Interviewer: The target is a DUF995 domain-containing protein from Roseobacteraceae: MQILNTVKWAAVAALMAGPILAQDQVWPDRDSDTLLSQSDLQDRLTGRTLVFFDGGTSAYKRDGTYQWTYAGGGDWHGMWRTMEGSVVCVDFITEVTRCDRIVESSDRLVVLTADGQRFPVKTTE

The starting nanobody is: QVQLQESGGGLVQAGGSLRLSCAASGSISSYNYAGWYRQAPGKEREFVAGISRRGRTMYADSVKGRFTISRDNAKNTVYLQMNSLKPEDTAVYYCAVQRVRGVPSSLGLARGDTYWGQGTQVTVSS

Predicted structure:
Amino acid sequence: MQILNTVKWAAVAALMAGPILAQDQVWPDRDSDTLLSQSDLQDRLTGRTLVFFDGGTSAYKRDGTYQWTYAGGGDWHGMWRTMEGSVVCVDFITEVTRCDRIVESSDRLVVLTADGQRFPVKTTE
Amino acid sequence: QVQLQESGGGLVQAGGSLRLSCAASGSISSYNYAGWYRQAPGKEREFVAGISRRGRTMYADSVKGRFTISRDNAKNTVYLQMNSLKPEDTAVYYCAVQRVRGVPSSLGLARGDTYWGQGTQVTVSS
Repeated sequence: MQILNTVKWAAVAALMAGPILAQDQVWPDRDSDTLLSQSDLQDRLTGRTLVFFDGGTSAYKRDGTYQWTYAGGGDWHGMWRTMEGSVVCVDFITEVTRCDRIVESSDRLVVLTADGQRFPVKTTE
Repeated sequence: QVQLQESGGGLVQAGGSLRLSCAASGSISSYNYAGWYRQAPGKEREFVAGISRRGRTMYADSVKGRFTISRDNAKNTVYLQMNSLKPEDTAVYYCAVQRVRGVPSSLGLARGDTYWGQGTQVTVSS
């Protein structure tokens, strides 16, 4: 594991996604997804914790702080902010930034990751 | 395995100041993150302030402008300077350090180890 603490996987994934776009990000959205305005996304996340099927959680706190927690323990801390295009970004205190798109699909929030995956939110608390 | 011990808590009047210290039993220079948290009776533990290994700081909105986090890697100590204290700041204050290893998974982030102190009581009287 230790050689990996100096390597950023995001760059490798972007290269494998390939030659296609000069844009900031290609998201794995579908025609049936509903994008949220920046203000609607802000309202949907503020003070809420998203619980995922693997037991991980994203907590978007009213004071602008963010916490990710793994089901088995361990956490990351940062500051969250919303952007246009239904995107939320977290600037982690470890100086890593991660952005995801969050859409509504079939009455459920779904997190779309930069590496092209979709993760339905199990519950919002 | 690092052990953390907080000190500097106590009783203080509103408007006063306290400086908390968090002494580590070993080197903290390899930890990416050090932070202060607090827990009032009947409430969940909440983030107060954090600092990266390179000195980038973050604060909860409720303490911005009043609290300052710092770390001294040579002394293996993390500090929280608390000014303009309010009764709402009354809580047990905990320090924590975290080492994050590896790369994030597709959904989750790289796992890390978080080590917590035992806590120090801060009581702010009106």

What is the site like?

Designer: It is mostly strands, with aromatic residues such as Y70, W76 and F119, charged ones such as D75, E95 and R98, and a loop carrying I93 and T94. Numbering is sequential along each chain, with no antibody scheme. All structures and binding outcomes here are computed, not measured. Each mutant is compared with the template, the best design so far.

Interviewer: What does R111→L do in CDR3?

Designer: The arginine's contacts are unknown, since the starting design has no reliable placement. The mutant ranks better and becomes the template. Leucine grazes the target's Y70 and W76, and probably suits those rings better than a long, charged side chain.

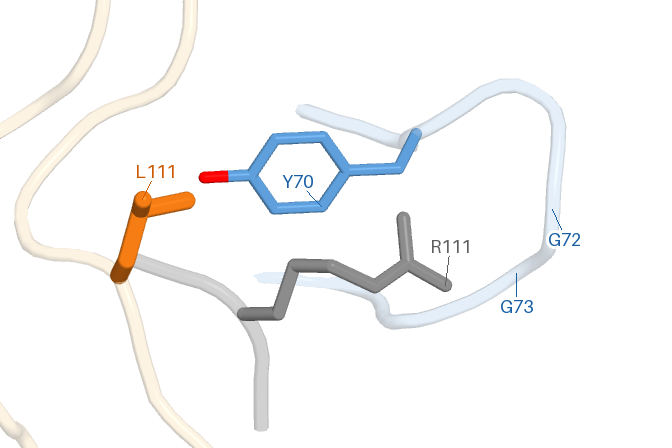
R111→L near target Y70, G72 and G73, with the old side chain gray, the new orange and target residues blue. In every panel, a dashed line is a polar contact in that particular model; the discussion ignores those that don't recur across predictions.

Interviewer: And Y59→W + P104→R + L107→F?

Designer: Y59 in CDR2 has no stable contact. In CDR3, P104 brushes target R98, and L107 rests against F52, W68, V111 and F119. The combination is predicted to be neutral, so the template stays. Neither W59 nor R104 engages steadily, and F107 keeps only F52 and F119. The extra bulk seems to add little.

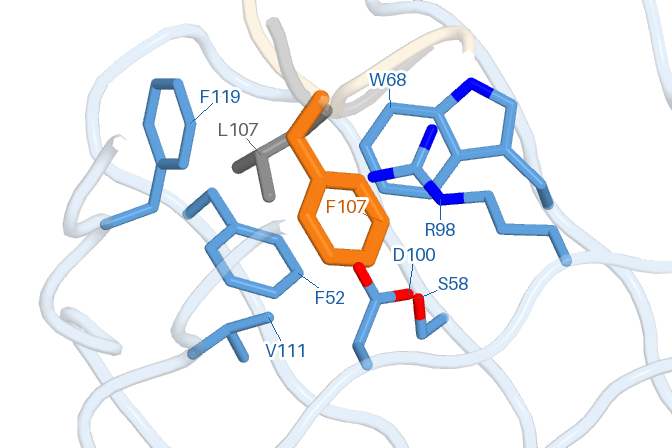
L107→F with target F52, W68, V111 and F119.

Interviewer: What about I51→W + R54→V in CDR2?

Designer: I51 skims target I93, while R54 lies against E95 and forms a salt bridge with it. The mutant ranks worse and cannot be placed with confidence. Losing the charge pair is a plausible cause, but the bulky tryptophan could also be responsible.

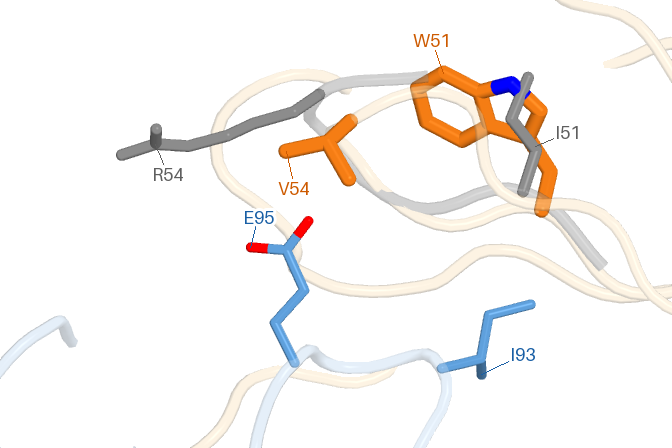
I51→W + R54→V with target I93 and E95.

Interviewer: How does G112→R fare?

Designer: This CDR3 glycine lightly touches target W76. The mutation is predicted to be strongly deleterious, leaving no dependable binding mode. A long, charged side chain may be hard to accommodate beside that ring.

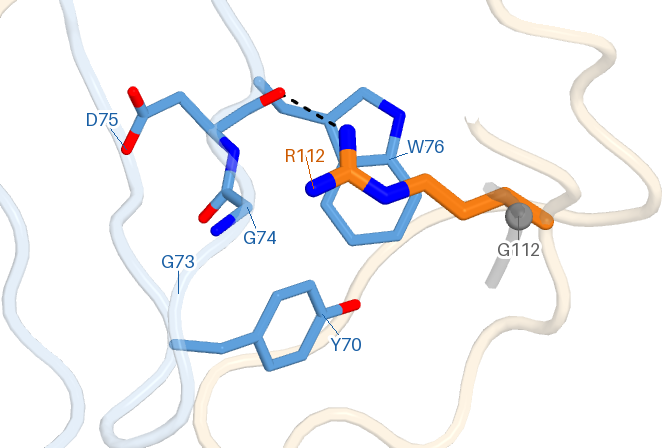
G112→R with target Y70, D75 and W76.

Interviewer: And M58→V?

Designer: M58 in CDR2 spreads across target T65, H77, G78 and I93. Valine comes out behind in the prediction, with uncertain docking. This template may depend on methionine's longer reach.

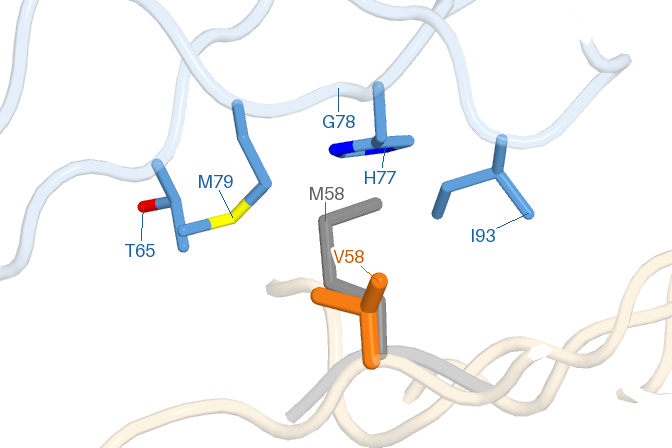
M58→V with target T65, H77, G78 and I93.

Interviewer: What happens with N32→I in CDR1?

Designer: N32 sits against target T94. The mutant is predicted to bind more weakly and has no settled position. Asparagine's shape or neutral amide may suit that spot, though the contacts don't establish why.

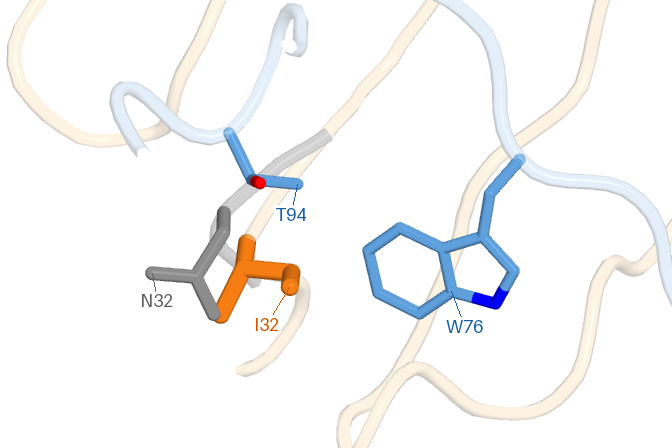
N32→I with target W76 and T94.

Interviewer: What about S52→Q?

Designer: This CDR2 serine nestles against target I93. The mutant ranks far worse, with no trustworthy placement. Glutamine is perhaps too long for the space beside that loop.

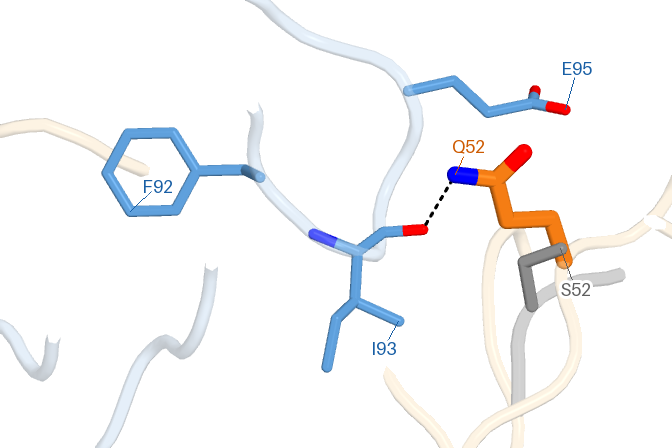
S52→Q with target F92, I93 and E95.

Interviewer: And S52→N + T114→R?

Designer: Again S52 starts against I93, while T114 in CDR3 grazes target G74 and W76. The pair is predicted to be neutral and is not kept. N52 hydrogen-bonds to the I93 backbone and contacts I93 and E95. R114 forms a salt bridge and a backbone hydrogen bond with D75. However, the binder's Y37 and Q98 lose hydrogen bonds to H77 and D75 respectively, so gains and losses may cancel.

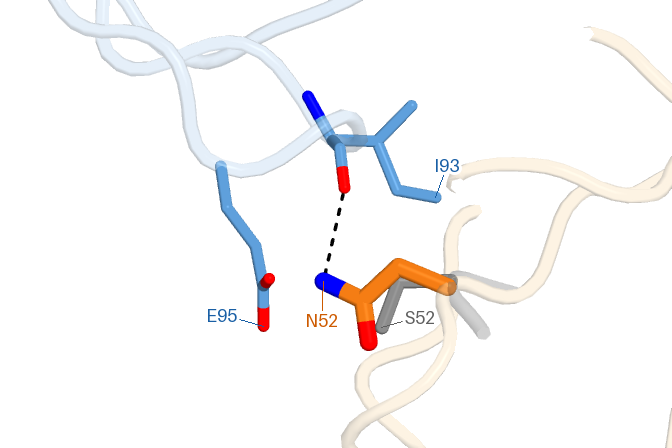
S52→N with target I93 and E95.

Interviewer: What does G50→A do?

Designer: G50 in CDR2 only just reaches target I93. Alanine is predicted to be deleterious, and the docking becomes unreliable. Even a methyl group may crowd this close approach.

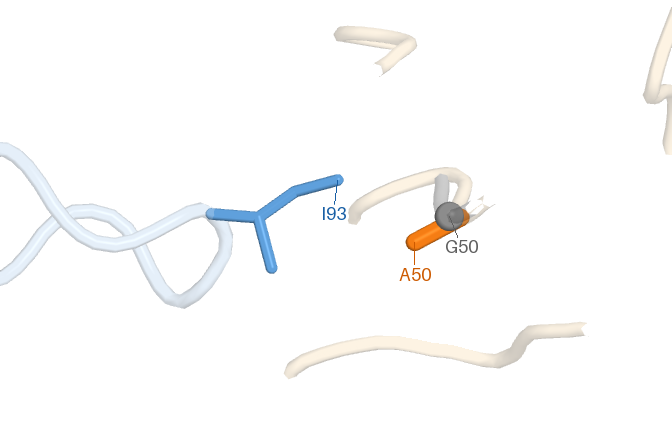
G50→A near target I93, with the mutant overlaid on the template's pose.

Interviewer: How about I28→L + S106→G?

Designer: I28 in CDR1 has no lasting contact. S106 in CDR3 leans on target F119, and its backbone hydrogen-bonds to R98. The mutant comes out ahead in the prediction and is the new template. L28 still makes no steady contact, while G106 lightly touches R98, T113, D115, Q117 and F119. Glycine might let the loop settle differently, but the contacts offer no clear explanation, and neither mutation is isolated.

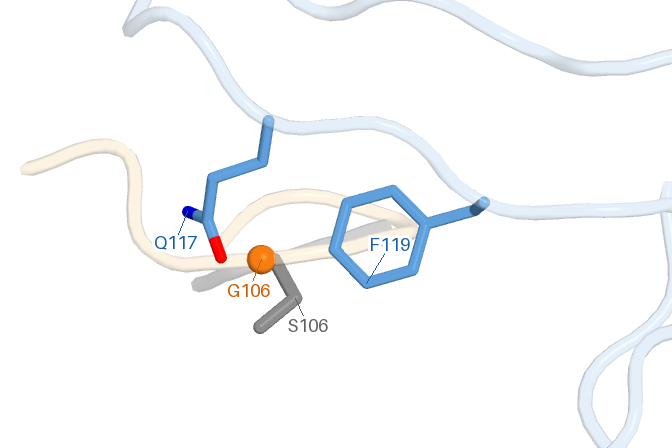
S106→G with target Q117 and F119.

Interviewer: And G112→L?

Designer: The glycine still just brushes target W76. The mutant ranks worse. Leucine does pack against W76, and the binder's L109 gains contact with W76 and F92. But the binder's Y33, Q98 and V100 lose their packing on T94, W76 and V96 respectively. Making room for leucine apparently costs more than it returns here.

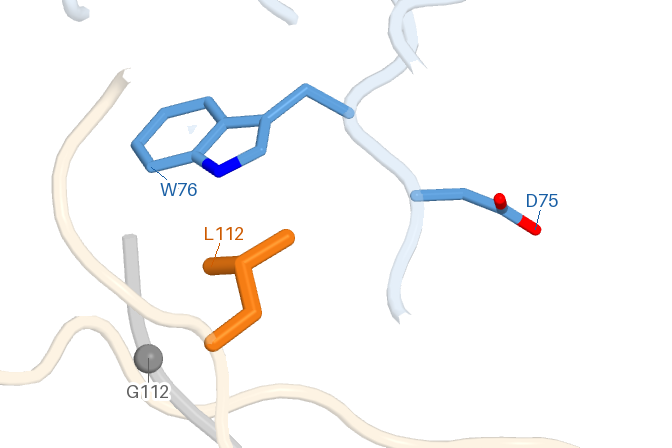
G112→L with target D75 and W76, the old binder overlaid on the new pose.

Interviewer: What about Q98→R + A110→G in CDR3?

Designer: The binder's Q98 hydrogen-bonds to the backbone of target D75 and rests on W76, while A110 skims Y70. The mutant is predicted to bind much more weakly, and its placement is uncertain. The pair may unsettle the loop, but no modelled contacts show how.

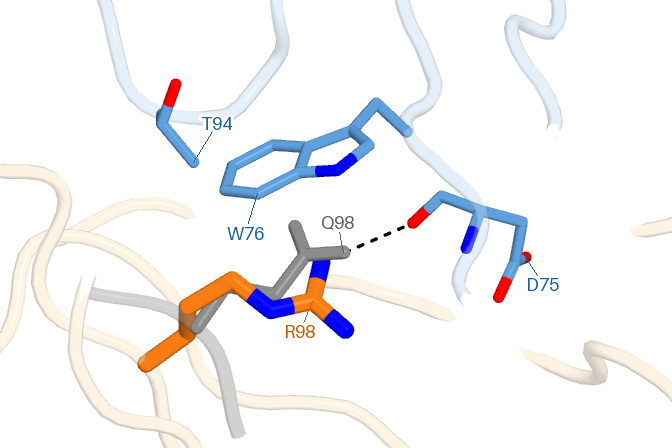
Q98→R with target D75, W76 and T94.

Interviewer: And Q98→R + S105→T + G112→L?

Designer: Q98 holds D75 and W76 as before, G112 grazes W76, and S105, also in CDR3, brushes target D115 and Q117. This one ranks far worse, again without a credible docking. Enlarging all three side chains could overcrowd the loop, though no single mutation can be blamed.

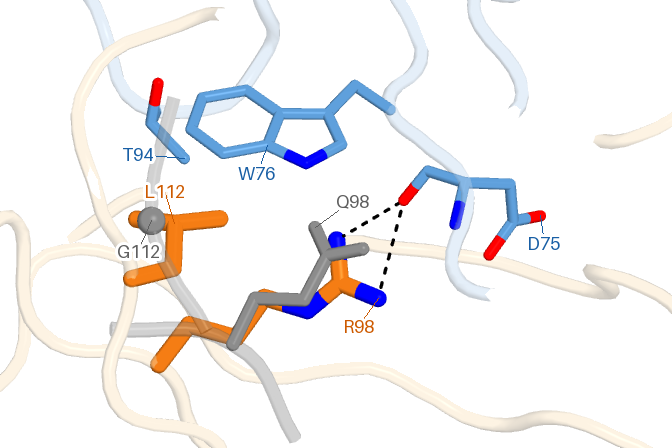
Q98→R + G112→L with target D75, W76 and T94.

Interviewer: How does N32→D + S105→T fare?

Designer: N32 packs against target T94, and S105 lies at the edge of D115 and Q117. The pair comes out behind in the prediction. D32 keeps only a faint contact with T94, T105 skims target R98 and D115, and the binder's L111 settles onto Y70. Looser contact with T94 may be the cost, consistent with isoleucine's result at 32, but the threonine could contribute.

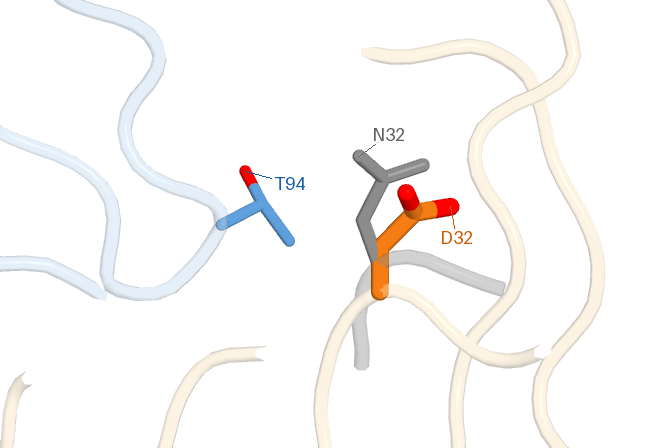
N32→D with target T94.

Interviewer: What about Q98→R + A110→G + G112→L?

Designer: Q98 contacts target D75 and W76, while A110 and G112 lightly touch Y70 and W76 respectively. The combination is predicted to be beneficial and becomes the template. The binder's R98 keeps the hydrogen bond to the D75 backbone and adds a salt bridge. The G110 backbone hydrogen-bonds to Y70 and W76, and L112 packs against W76. Elsewhere, the binder's R56 bonds to the F92 backbone, though Y37 loses its bond to H77.

Leucine at 112 ranks worse alone, and the other two rank far worse without it, so these mutations depend on each other. Glycine may allow a loop shape that seats both larger side chains.

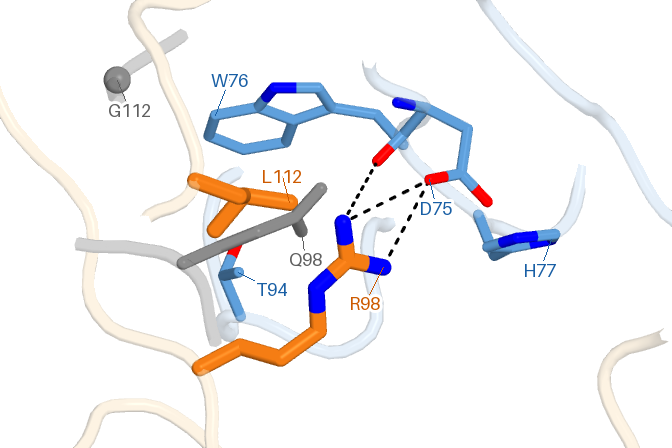
Q98→R + G112→L with target D75, W76, H77 and T94.

Interviewer: And M58→V + S105→T?

Designer: M58 now covers target H77, G78, M79 and I93, and S105 brushes D115 and Q117. The mutant is predicted to bind more tightly, so both mutations are kept. V58 retains G78 and I93, and T105 makes the same light contacts as serine. The binder's Y37 now packs against and hydrogen-bonds to D75, and its S52 regains contact with I93. Valine may fit now that CDR3 has changed, but its effect cannot be separated from threonine's.

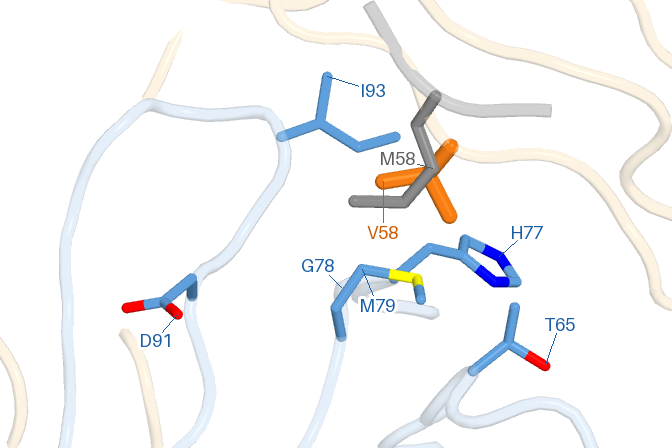
M58→V with target H77, G78, M79 and I93.

Interviewer: Which design is best overall?

Designer: That last mutant, carrying I28→L + M58→V + Q98→R + S105→T + S106→G + A110→G + R111→L + G112→L. It ranks far better than the start, with a confidently predicted interface.

Its sequence is: QVQLQESGGGLVQAGGSLRLSCAASGSLSSYNYAGWYRQAPGKEREFVAGISRRGRTVYADSVKGRFTISRDNAKNTVYLQMNSLKPEDTAVYYCAVRRVRGVPTGLGLGLLDTYWGQGTQVTVSS

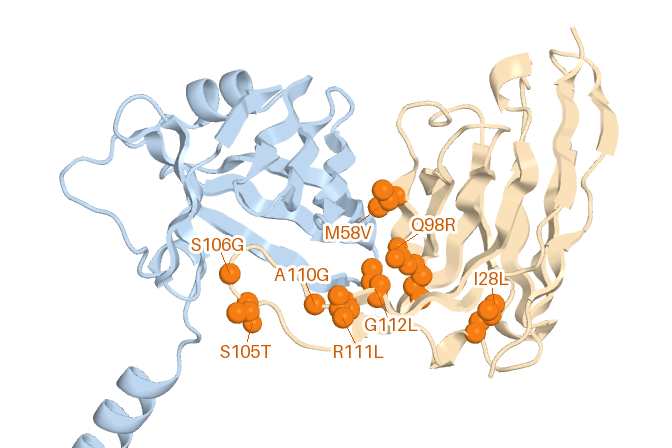
The whole final complex, with the target pale blue, the binder pale orange and side chains that differ from the start as orange spheres.

Interviewer: What does this target want from a binder?

Designer: The predictions favor leucines in CDR3 against the aromatic surface: L107 on target F52, W68, V111 and F119, L109 on W68, W76 and F92, and L112 on W76. At 111, leucine is preferred to arginine. Glycines at 106, 108 and 110 offer backbone hydrogen bonds, the first two to target R98 and the last to Y70 and W76.

Around this core, the models favor positive charges facing acidic residues: the binder's R54 with E95, R98 with D75, and framework K64 with D63. The target's I93 and T94 are held by the binder's N32, Y33, F47, S52 and V58, with G50 best left small.

The predictions argue against glutamine at 52, arginine at 112, and isoleucine or possibly aspartate at 32. They favor R98, G110 and L112 in the binder as a set, and argue against taking only part of it.